Replacements in a nanobody against the SOS cell division inhibitor

The target is the SOS cell division inhibitor: MADPREHLDRFDQLMADLGRALSDQDWDRLVKLNRQVQPAAEPLMAALEAQELSADEVRTRLEEMQQLVEAMDQGAVRARQEAQDALKGVNQNRNAAKMYQNVSSNRPK

The starting binder is a nanobody, numbered sequentially along its chain: QLQLVESGGGLVQAGGSMRLSCAASRNIRNYLMGWHRQAPGKQRELVAKIFIKFTTYADSVKGRFTISRDNTKNTVYLQMNSLKVEDTAVYYCAALNLSTGESYWGQGTQVTVSS

Here is the predicted structure of the unmutated complex.
């Protein structure tokens, strides 16, 4: 049986990989990594029930992962919108030119 | 002491939907929350559990049932869709205190699915 600490380490590695893929806007990689999130969380949930890991240790990681997944979802929405705007030939299709505008653009609905 | 009060059970036709609620008497942030059920002549079985937003489901309900929670209301929900006669049971809300290992149970609410 795996040491409960090993489950935390694997989860931490997955979070680091997701964070890097998100920073690189590597959407194909993000899709693959996101499929691993729920399977990686299940051993942590089991360890909580068995009181092999503390609630604080697991809560911190699960909350951070949820924030990463939410950031990934928001990024995917923006990327889809930019592609749709490009197809329409919209002059406000500023997706190609303004990386600092993307930092401030919380305009996707 | 944590008190759990279920509501939302009743009679529903097969193929229908129903939502159960479980109101907790205090903050449920440090609890593993879940729904269990017991059909006549059967042992009580896990239906779903949730901590934060992470969930686990029994195979028999995957894709049909959804557990969720609202921490501002200290309430856990079970949305049951595509109900089958086999889902007929008393449904219990359960909480596991993750610091002490103590379990708390509601009184149960009857769900009856008619064909």
């Amino acid at each position: 049986m795996a040491d409960p600490r090993e489950h935390l380490d694997r989860f931490d590695q997955l979070m680091a990989d997701l964070g890097r893929a998100l920073s690189d806007q590597d959407w194909d990689r993000l899709v693959k990594l996101n499929r691993q999130v729920q399977p990686a969380a299940e051993p942590l949930m089991a360890a909580l029930e068995a009181q092999e890991l503390s609630a604080d240790e697991v809560r911190t990681r699960l909350e951070e992962m949820q924030q990463l997944v939410e950031a990934m979802d928001q990024g995917a929405v923006r990327a889809r919108q930019e592609a749709q705007d490009a197809l329409k030939g919209v002059n406000q299709n500023r997706n190609a030119a303004k990386m600092y505008q993307n930092v401030s653009s919380n305009r996707p609905k | 002491q944590l008190q759990l009060v279920e509501s939302g059970g009743g009679l529903v036709q097969a193929g229908g939907s129903m939502r159960l609620s479980c109101a907790a008497s205090r903050n449920i942030r440090n609890y593993l929350m879940g729904w269990h059920r017991q059909a006549p002549g059967k042992q009580r079985e896990l239906v779903a559990k949730i901590f934060i937003k992470f969930t686990t489901y029994a195979d028999s309900v995957k894709g049909r049932f959804t557990i969720s929670r609202d921490n501002t209301k200290n309430t856990v929900y079970l949305q049951m869709n595509s109900l089958k006669v086999e889902d007929t049971a008393v449904y219990y809300c359960a909480a596991l205190n993750l610091s002490t290992g103590e379990s708390y149970w509601g009184q149960g609410t009857q769900v009856t699915v008619s064909s």

All structures and binding outcomes here are computed by a model rather than measured.

Would Leu32→His/Phe54→Pro/Leu98→Phe compromise the binder's hold? Its Leu32 rests against target Glu49, its Phe54 against target Val37, Ala41, Leu62 and Met65, and its Leu98 against target Leu48. Yes, the hold is predicted to weaken, so the starting design remains the baseline. The variant cannot be placed reliably on the target. Proline may cost nonpolar contact or distort the CDR2 loop, but its effect cannot be separated from the others.

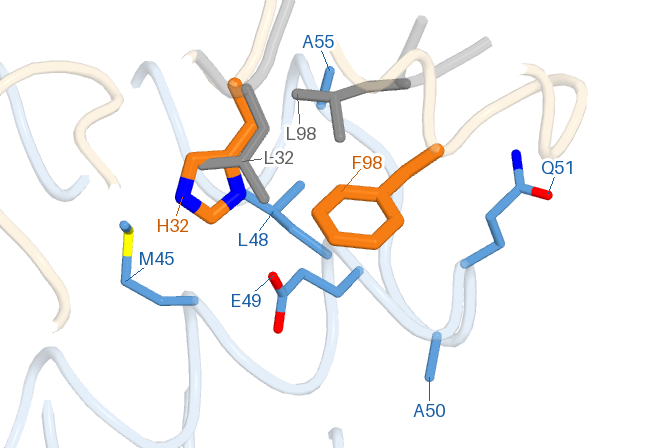
Leu98→Phe and Leu32→His, overlaid on the baseline pose near target Leu48 and Glu49, with old side chains gray, new ones orange and target residues blue. Here and below, any dashes link polar atoms that lie close in one sampled model; the text goes by what most predictions agree on, which may be fewer bonds.

Should we expect Phe51→Asn/Ile52→Thr/Phe54→Leu to leave binding intact, or change it? All three CDR2 residues touch target Leu62; Phe51 also meets target Leu48 and Arg59, and Ile52 target Arg59 and Glu63. The prediction is a change for the worse. No dependable pose emerges, perhaps because these smaller, mostly polar side chains cover the target's nonpolar helical surface poorly.

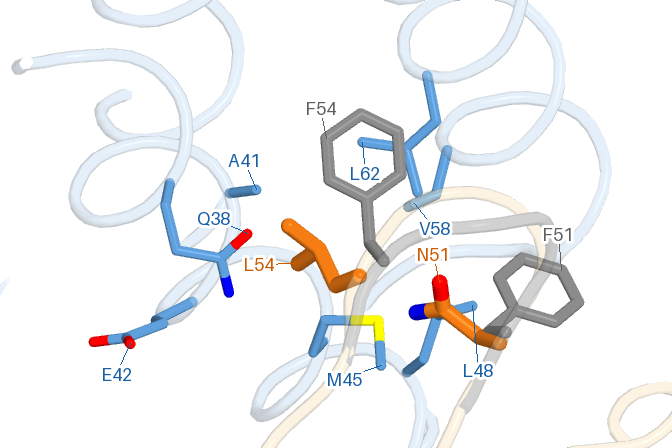
Phe54→Leu and Phe51→Asn, overlaid on the baseline pose near target Ala41, Leu48 and Leu62.

What is the net effect of Lys53→Asp, which removes a CDR2 lysine that lies against target Gln66 and forms a salt bridge with target Glu70? No net effect is predicted, and the baseline stands. The aspartate hydrogen-bonds to Gln66, which may offset the lost salt bridge.

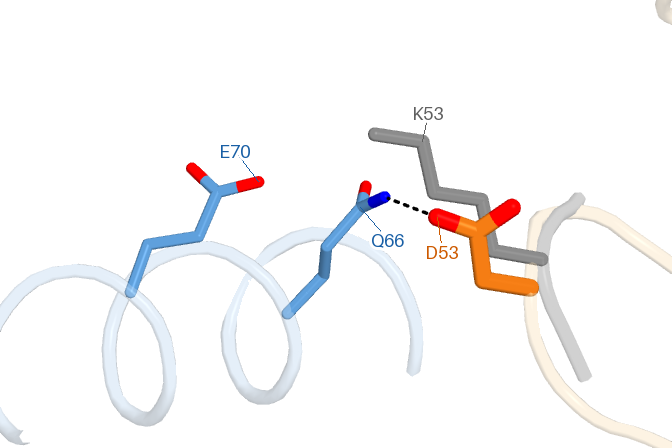
Lys53→Asp beside target Gln66 and Glu70.

Does Met33→Val/Asn97→Asp/Gly101→Ser improve the fit? The binder's Met33 in CDR1 and Asn97 in CDR3 make no lasting contact, and its Gly101 only grazes target Gln51. No, modelled binding is about the same, and nothing is kept. None of the new residues engages the target steadily, which probably explains the result, although some contacts shift elsewhere.

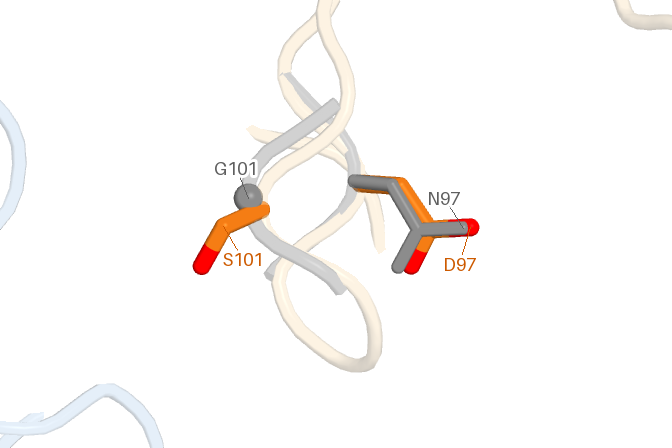
Gly101→Ser and Asn97→Asp, with the baseline binder overlaid on the variant's pose.

Is Phe51→Leu/Ile52→Lys/Thr55→Ser good or bad for binding? The first two residues lie against target Arg59 and Leu62, while the backbone of Thr55 hydrogen-bonds to target Gln38. Bad, the model predicts. It finds no convincing arrangement, but losing the aromatic ring and putting a positive charge near Arg59 are both plausible costs.

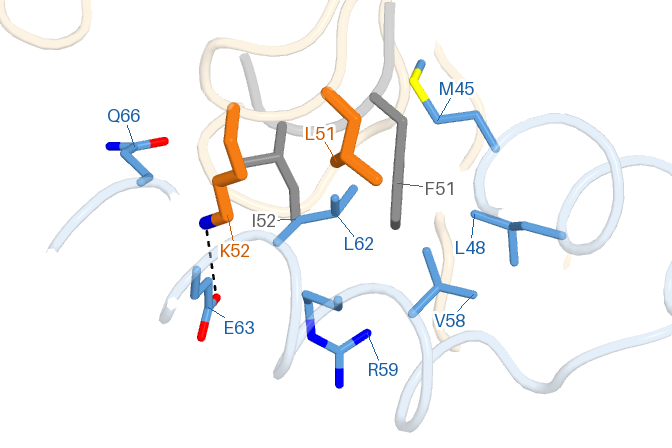
Phe51→Leu and Ile52→Lys near target Leu48, Arg59, Leu62 and Glu63.

Would Asn30→Val/Phe54→Trp/Leu98→Val strengthen the grip? Asn30 in CDR1 hydrogen-bonds to target Arg59, Phe54 covers the patch around target Ala41, and Leu98 touches target Leu48. No, predicted binding stays roughly where it was, as does the baseline. The tryptophan keeps the old contacts, reaches target Gln66 and hydrogen-bonds to the backbone of target Leu62, while Val98 adds target Ala55. Val30 loses the bond to Arg59, so gains and losses may cancel.

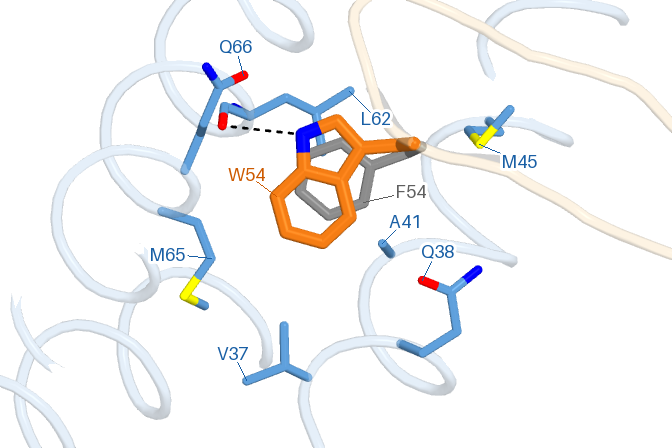
Phe54→Trp among target Val37, Ala41, Leu62, Met65 and Gln66.

Is Leu32→Asn/Thr100→His/Gly101→Asn likely to loosen the hold? Leu32 in CDR1 leans on target Glu49, and the two CDR3 residues only brush target Gln51. Yes, a looser hold is predicted, with no trustworthy pose to explain it. Losing the leucine's nonpolar contact is one possibility, though the CDR3 replacements could also be responsible.

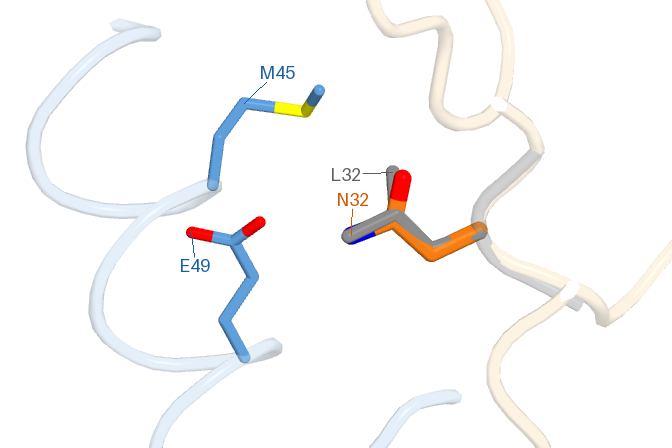
Leu32→Asn, overlaid on the baseline pose near target Met45 and Glu49.

Will Leu32→Arg/Ile52→Val/Lys53→Gly preserve binding or alter it? Leu32 contacts target Glu49, Ile52 lies along target Arg59, Leu62 and Glu63, and Lys53 pairs with target Glu70. Binding is expected to worsen, and the model settles on no clear complex. Arginine could in principle pair with Glu49, but it may be too long for the space, while valine offers less surface and glycine may slacken CDR2.

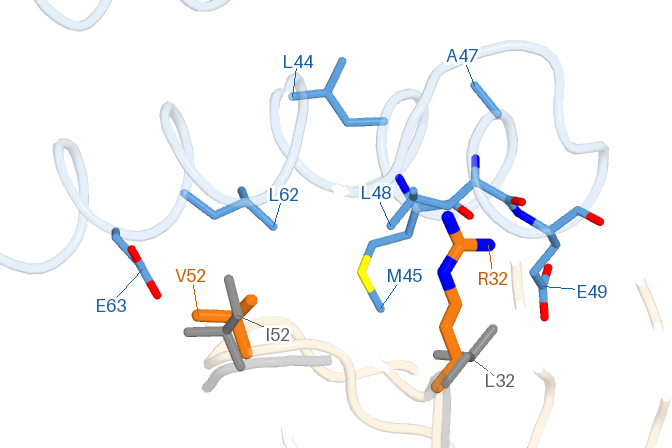
Ile52→Val and Leu32→Arg, overlaid on the baseline pose near target Glu49, Leu62 and Glu63.

What does Asn30→Ser/Phe54→Gln/Ser99→Tyr do on balance? Asn30 bonds to target Arg59, Phe54 sits on nonpolar target residues including Val37 and Met65, and Ser99 in CDR3 has no steady partner. The computed result is a net loss in binding. The new contacts are uncertain, but a polar glutamine may be a poor substitute for the ring on that patch.

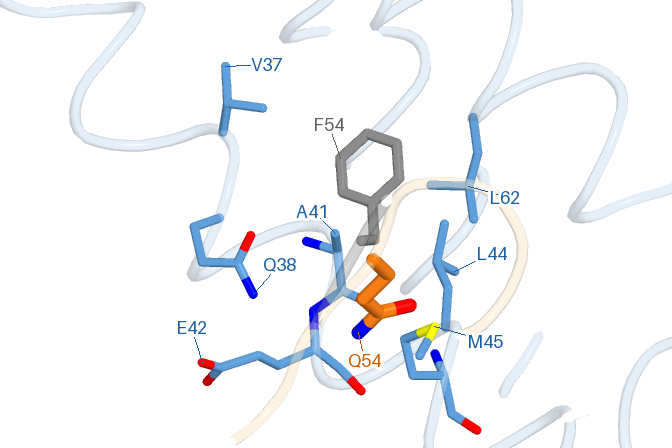
Phe54→Gln, overlaid on the baseline pose near target Val37, Ala41 and Leu62.

Does Met33→Val/Phe54→Ala/Gly101→Ser make the surfaces more complementary? Of these binder residues, only Phe54 makes substantial contact, around target Ala41 and Leu62. No, predicted binding worsens, and no reliable pose is found. The other two replacements appeared in an earlier neutral variant, which suggests that this baseline depends on the large side chain at position 54.

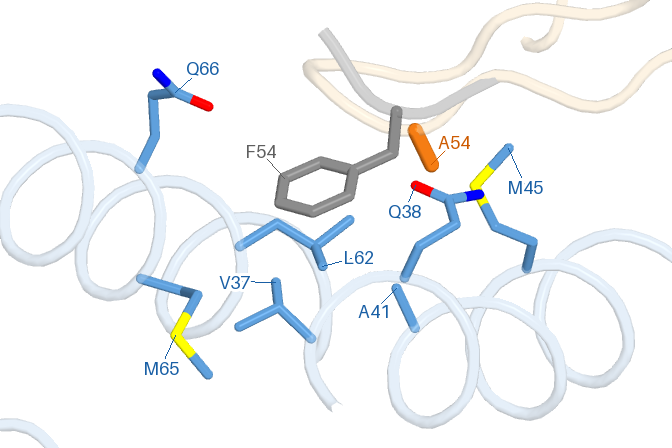
Phe54→Ala, overlaid on the baseline pose near target Val37, Ala41, Leu62 and Met65.

Good or bad for binding: Asn30→Asp/Lys53→Asp/Thr56→Ser? Asn30 hydrogen-bonds to target Arg59, Lys53 meets target Gln66 and Glu70, and Thr56 in CDR2 has no lasting contact. Good, by prediction, and this variant becomes the baseline.

The binder's Asp30 forms a salt bridge with Arg59, its Asp53 hydrogen-bonds to Gln66, and its Ser56 skims target Glu42 and Met45. Binder Lys49 also gains contact with Met45. Since Lys53→Asp alone was neutral, the new charge pair is an attractive explanation, though no variant isolates it.

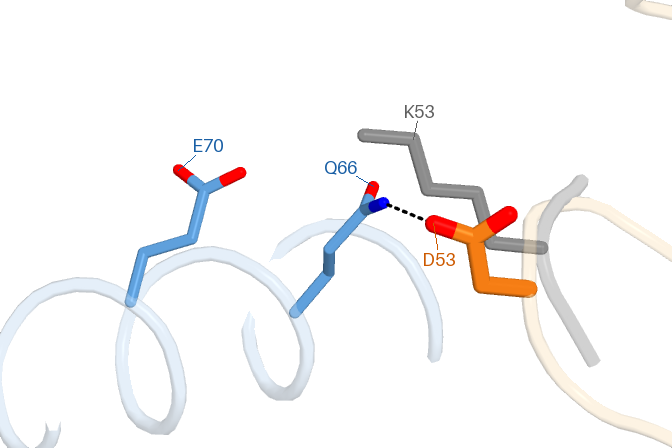
Lys53→Asp near target Gln66 and Glu70.

Would Leu98→Asn tighten the grip, given that this CDR3 leucine now rests on target Leu48 and Ala55? No, modelled binding hardly moves, and the leucine stays. The asparagine hydrogen-bonds to the backbone of target Leu48, Leu53 and Ala55. Polar groups must shed water to make such bonds, so they may merely match what the leucine provides.

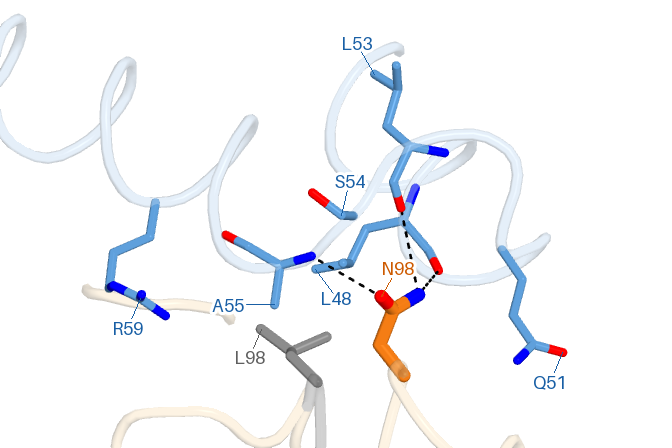
Leu98→Asn beside target Leu48, Gln51, Leu53 and Ala55.

Would Phe51→Asp compromise the hold? The binder's ring lies across target Leu48, Arg59 and Leu62. Yes, the predicted hold weakens, and the variant has no well-defined placement. This lone replacement ties the loss to position 51. Burying a charge between leucines probably costs more than any attraction to Arg59 repays, and the earlier losses involving asparagine and leucine here also fit a need for the ring.

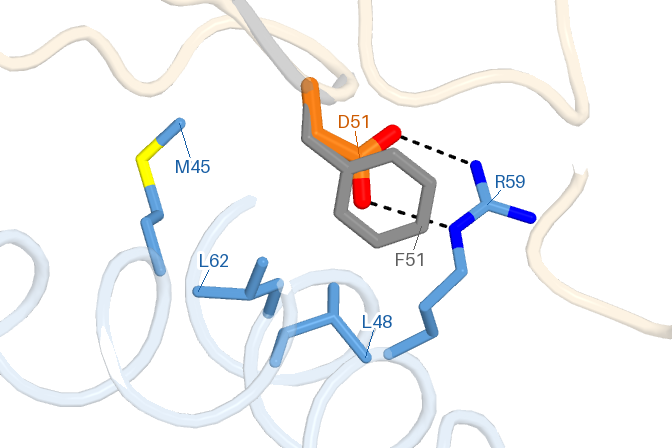
Phe51→Asp near target Met45, Leu48, Arg59 and Leu62.

Should we expect Gly101→Tyr to leave binding as it is? This CDR3 glycine makes only glancing contact with target Gln51. No, the prediction is a large change for the better, and the variant becomes the baseline.

The tyrosine lies against target Glu49 and Gln51 and hydrogen-bonds to the backbone of target Leu48, although binder Leu96 loses its contact with Glu49. The likely advantage is reach: the ring supplies a broad surface and carries a hydroxyl out to where the target's helix gives way to a loop. The serine and asparagine tried here earlier are much shorter.

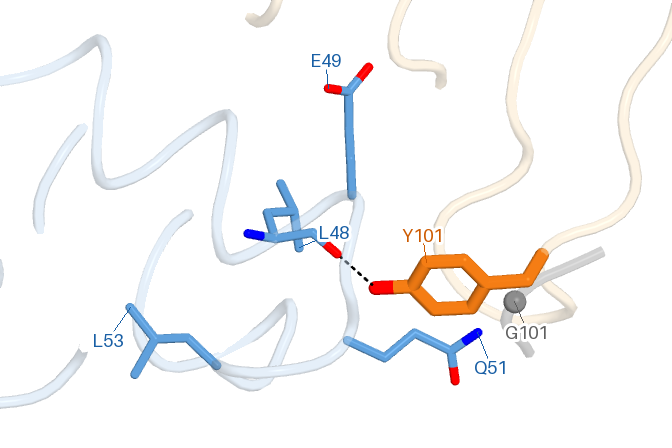
Gly101→Tyr beside target Leu48, Glu49, Gln51 and Leu53.

What is the net effect of Asp30→Gln/Ile52→Asn/Thr55→Tyr? In this baseline Asp30 only just reaches target Arg59, Ile52 rests on target Arg59 and Leu62, and Thr55 hydrogen-bonds to target Gln38 through both backbone and side chain. A large net loss is predicted, and the baseline stands.

Gln30 in the binder has no steady contact, its Asn52 turns to target Gln66, and its Tyr55 lies against Gln38 but keeps only the backbone bond. Binder Phe51 and Tyr101 also lose interactions with target Leu48, and Tyr101 with target Glu49, suggesting a disturbance that spreads across the interface.

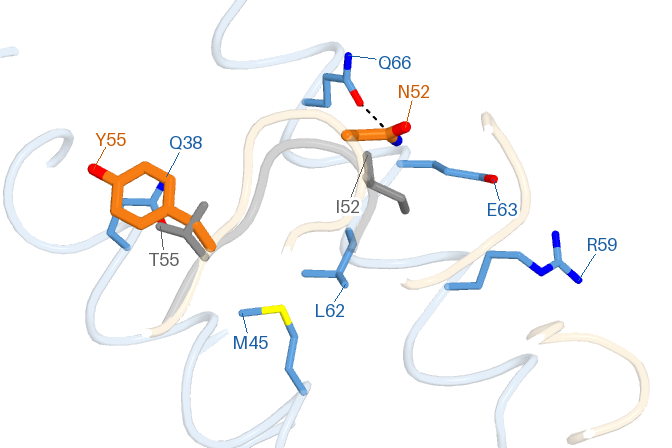
Ile52→Asn and Thr55→Tyr near target Gln38, Arg59, Leu62 and Gln66.

Does Ile52→Gln/Phe54→Ala/Thr55→Lys improve complementarity? Ile52 touches target Arg59 and Leu62, Phe54 covers target Val37, Ala41, Leu62 and Met65, and Thr55 bonds to target Gln38. Yes, predicted binding improves, and all three replacements enter the baseline.

The binder's Gln52 keeps the isoleucine's partners, its Ala54 sits against target Met45 and Leu62, and its Lys55 retains the backbone bond. Binder Phe51 gains contact with target Val58, Leu98 with target Ala55, and Arg29 with target Arg59. Alanine at 54 accompanied a predicted loss earlier, so context seems to matter. With Tyr101 in place and different neighbours, CDR2 may settle without that ring, but the contacts do not establish which replacement helps.

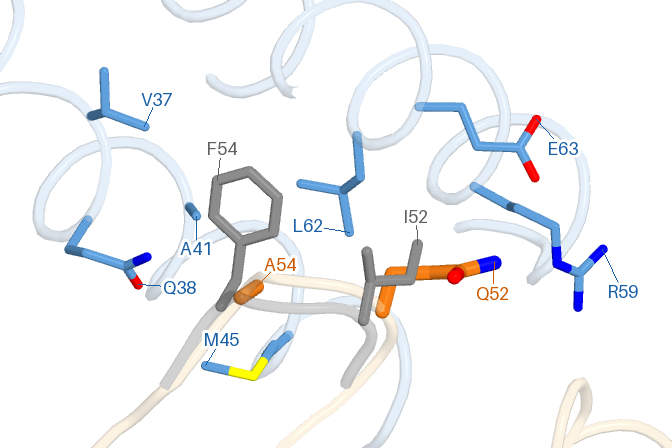
Phe54→Ala and Ile52→Gln near target Ala41, Met45, Arg59 and Leu62.

Is Asp30→Gln/Phe51→Asn/Leu96→Tyr good or bad for binding? Asp30 forms a salt bridge with target Arg59, Phe51 nestles among target Leu48, Ala55, Val58, Arg59 and Leu62, and Leu96 in CDR3 touches target Glu49. Very bad, according to the model, and the variant is dropped. No credible pose remains. Removing the ring is a likely cause, possibly compounded by the lost charge and the added bulk at 96.

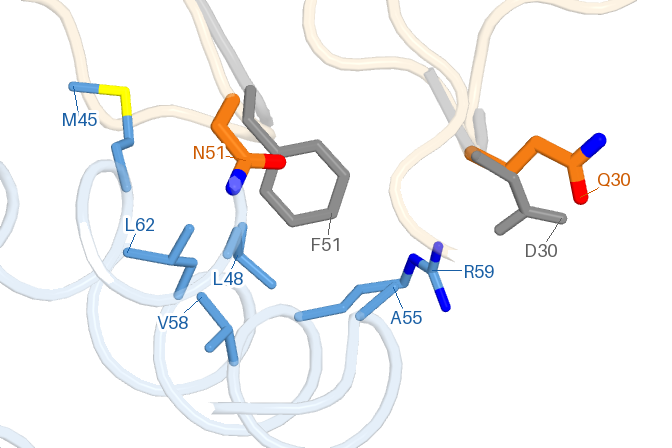
Phe51→Asn and Asp30→Gln, overlaid on the baseline pose near target Leu48, Val58, Arg59 and Leu62.

The best design carries Asn30→Asp/Ile52→Gln/Lys53→Asp/Phe54→Ala/Thr55→Lys/Thr56→Ser/Gly101→Tyr. It is predicted to bind far better than the starting design, with moderate confidence in the modelled interface.

Its sequence is: QLQLVESGGGLVQAGGSMRLSCAASRNIRDYLMGWHRQAPGKQRELVAKIFQDAKSYADSVKGRFTISRDNTKNTVYLQMNSLKVEDTAVYYCAALNLSTYESYWGQGTQVTVSS

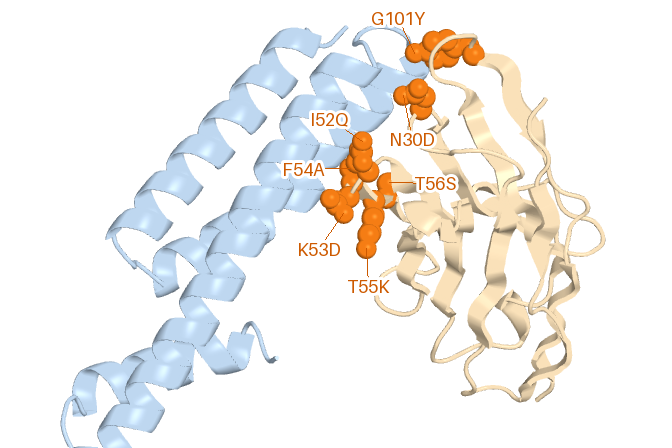
The final complex, with the target pale blue, the binder pale orange and side chains that differ from the start as orange spheres.

The predictions favor a binder built around two aromatic residues: phenylalanine at 51, on the nonpolar surface between target Leu48 and Leu62, and tyrosine at 101, reaching target Glu49, Gln51 and the backbone of Leu48. Single replacements support both. Less directly, they favor an acidic residue at 30 facing target Arg59, a side chain at 52 that can lie along target Arg59 and Leu62, and a backbone hydrogen bond from 55 to target Gln38. Salt bridges from binder Arg29 to target Glu63 and from binder Lys49 to target Glu49 are present at both start and finish, but neither position was varied.

Binder positions 53 and 98 tolerate quite different chemistry, and extra hydrogen bonds there bring no predicted gain by themselves. Position 54 appears to prefer a large aromatic in the starting design, yet accepts alanine in the final one. The predictions argue most clearly against giving up the ring at 51. They also caution against polar replacements for binder Leu32 and against short side chains or lysine at 52, though these were only tried alongside other changes.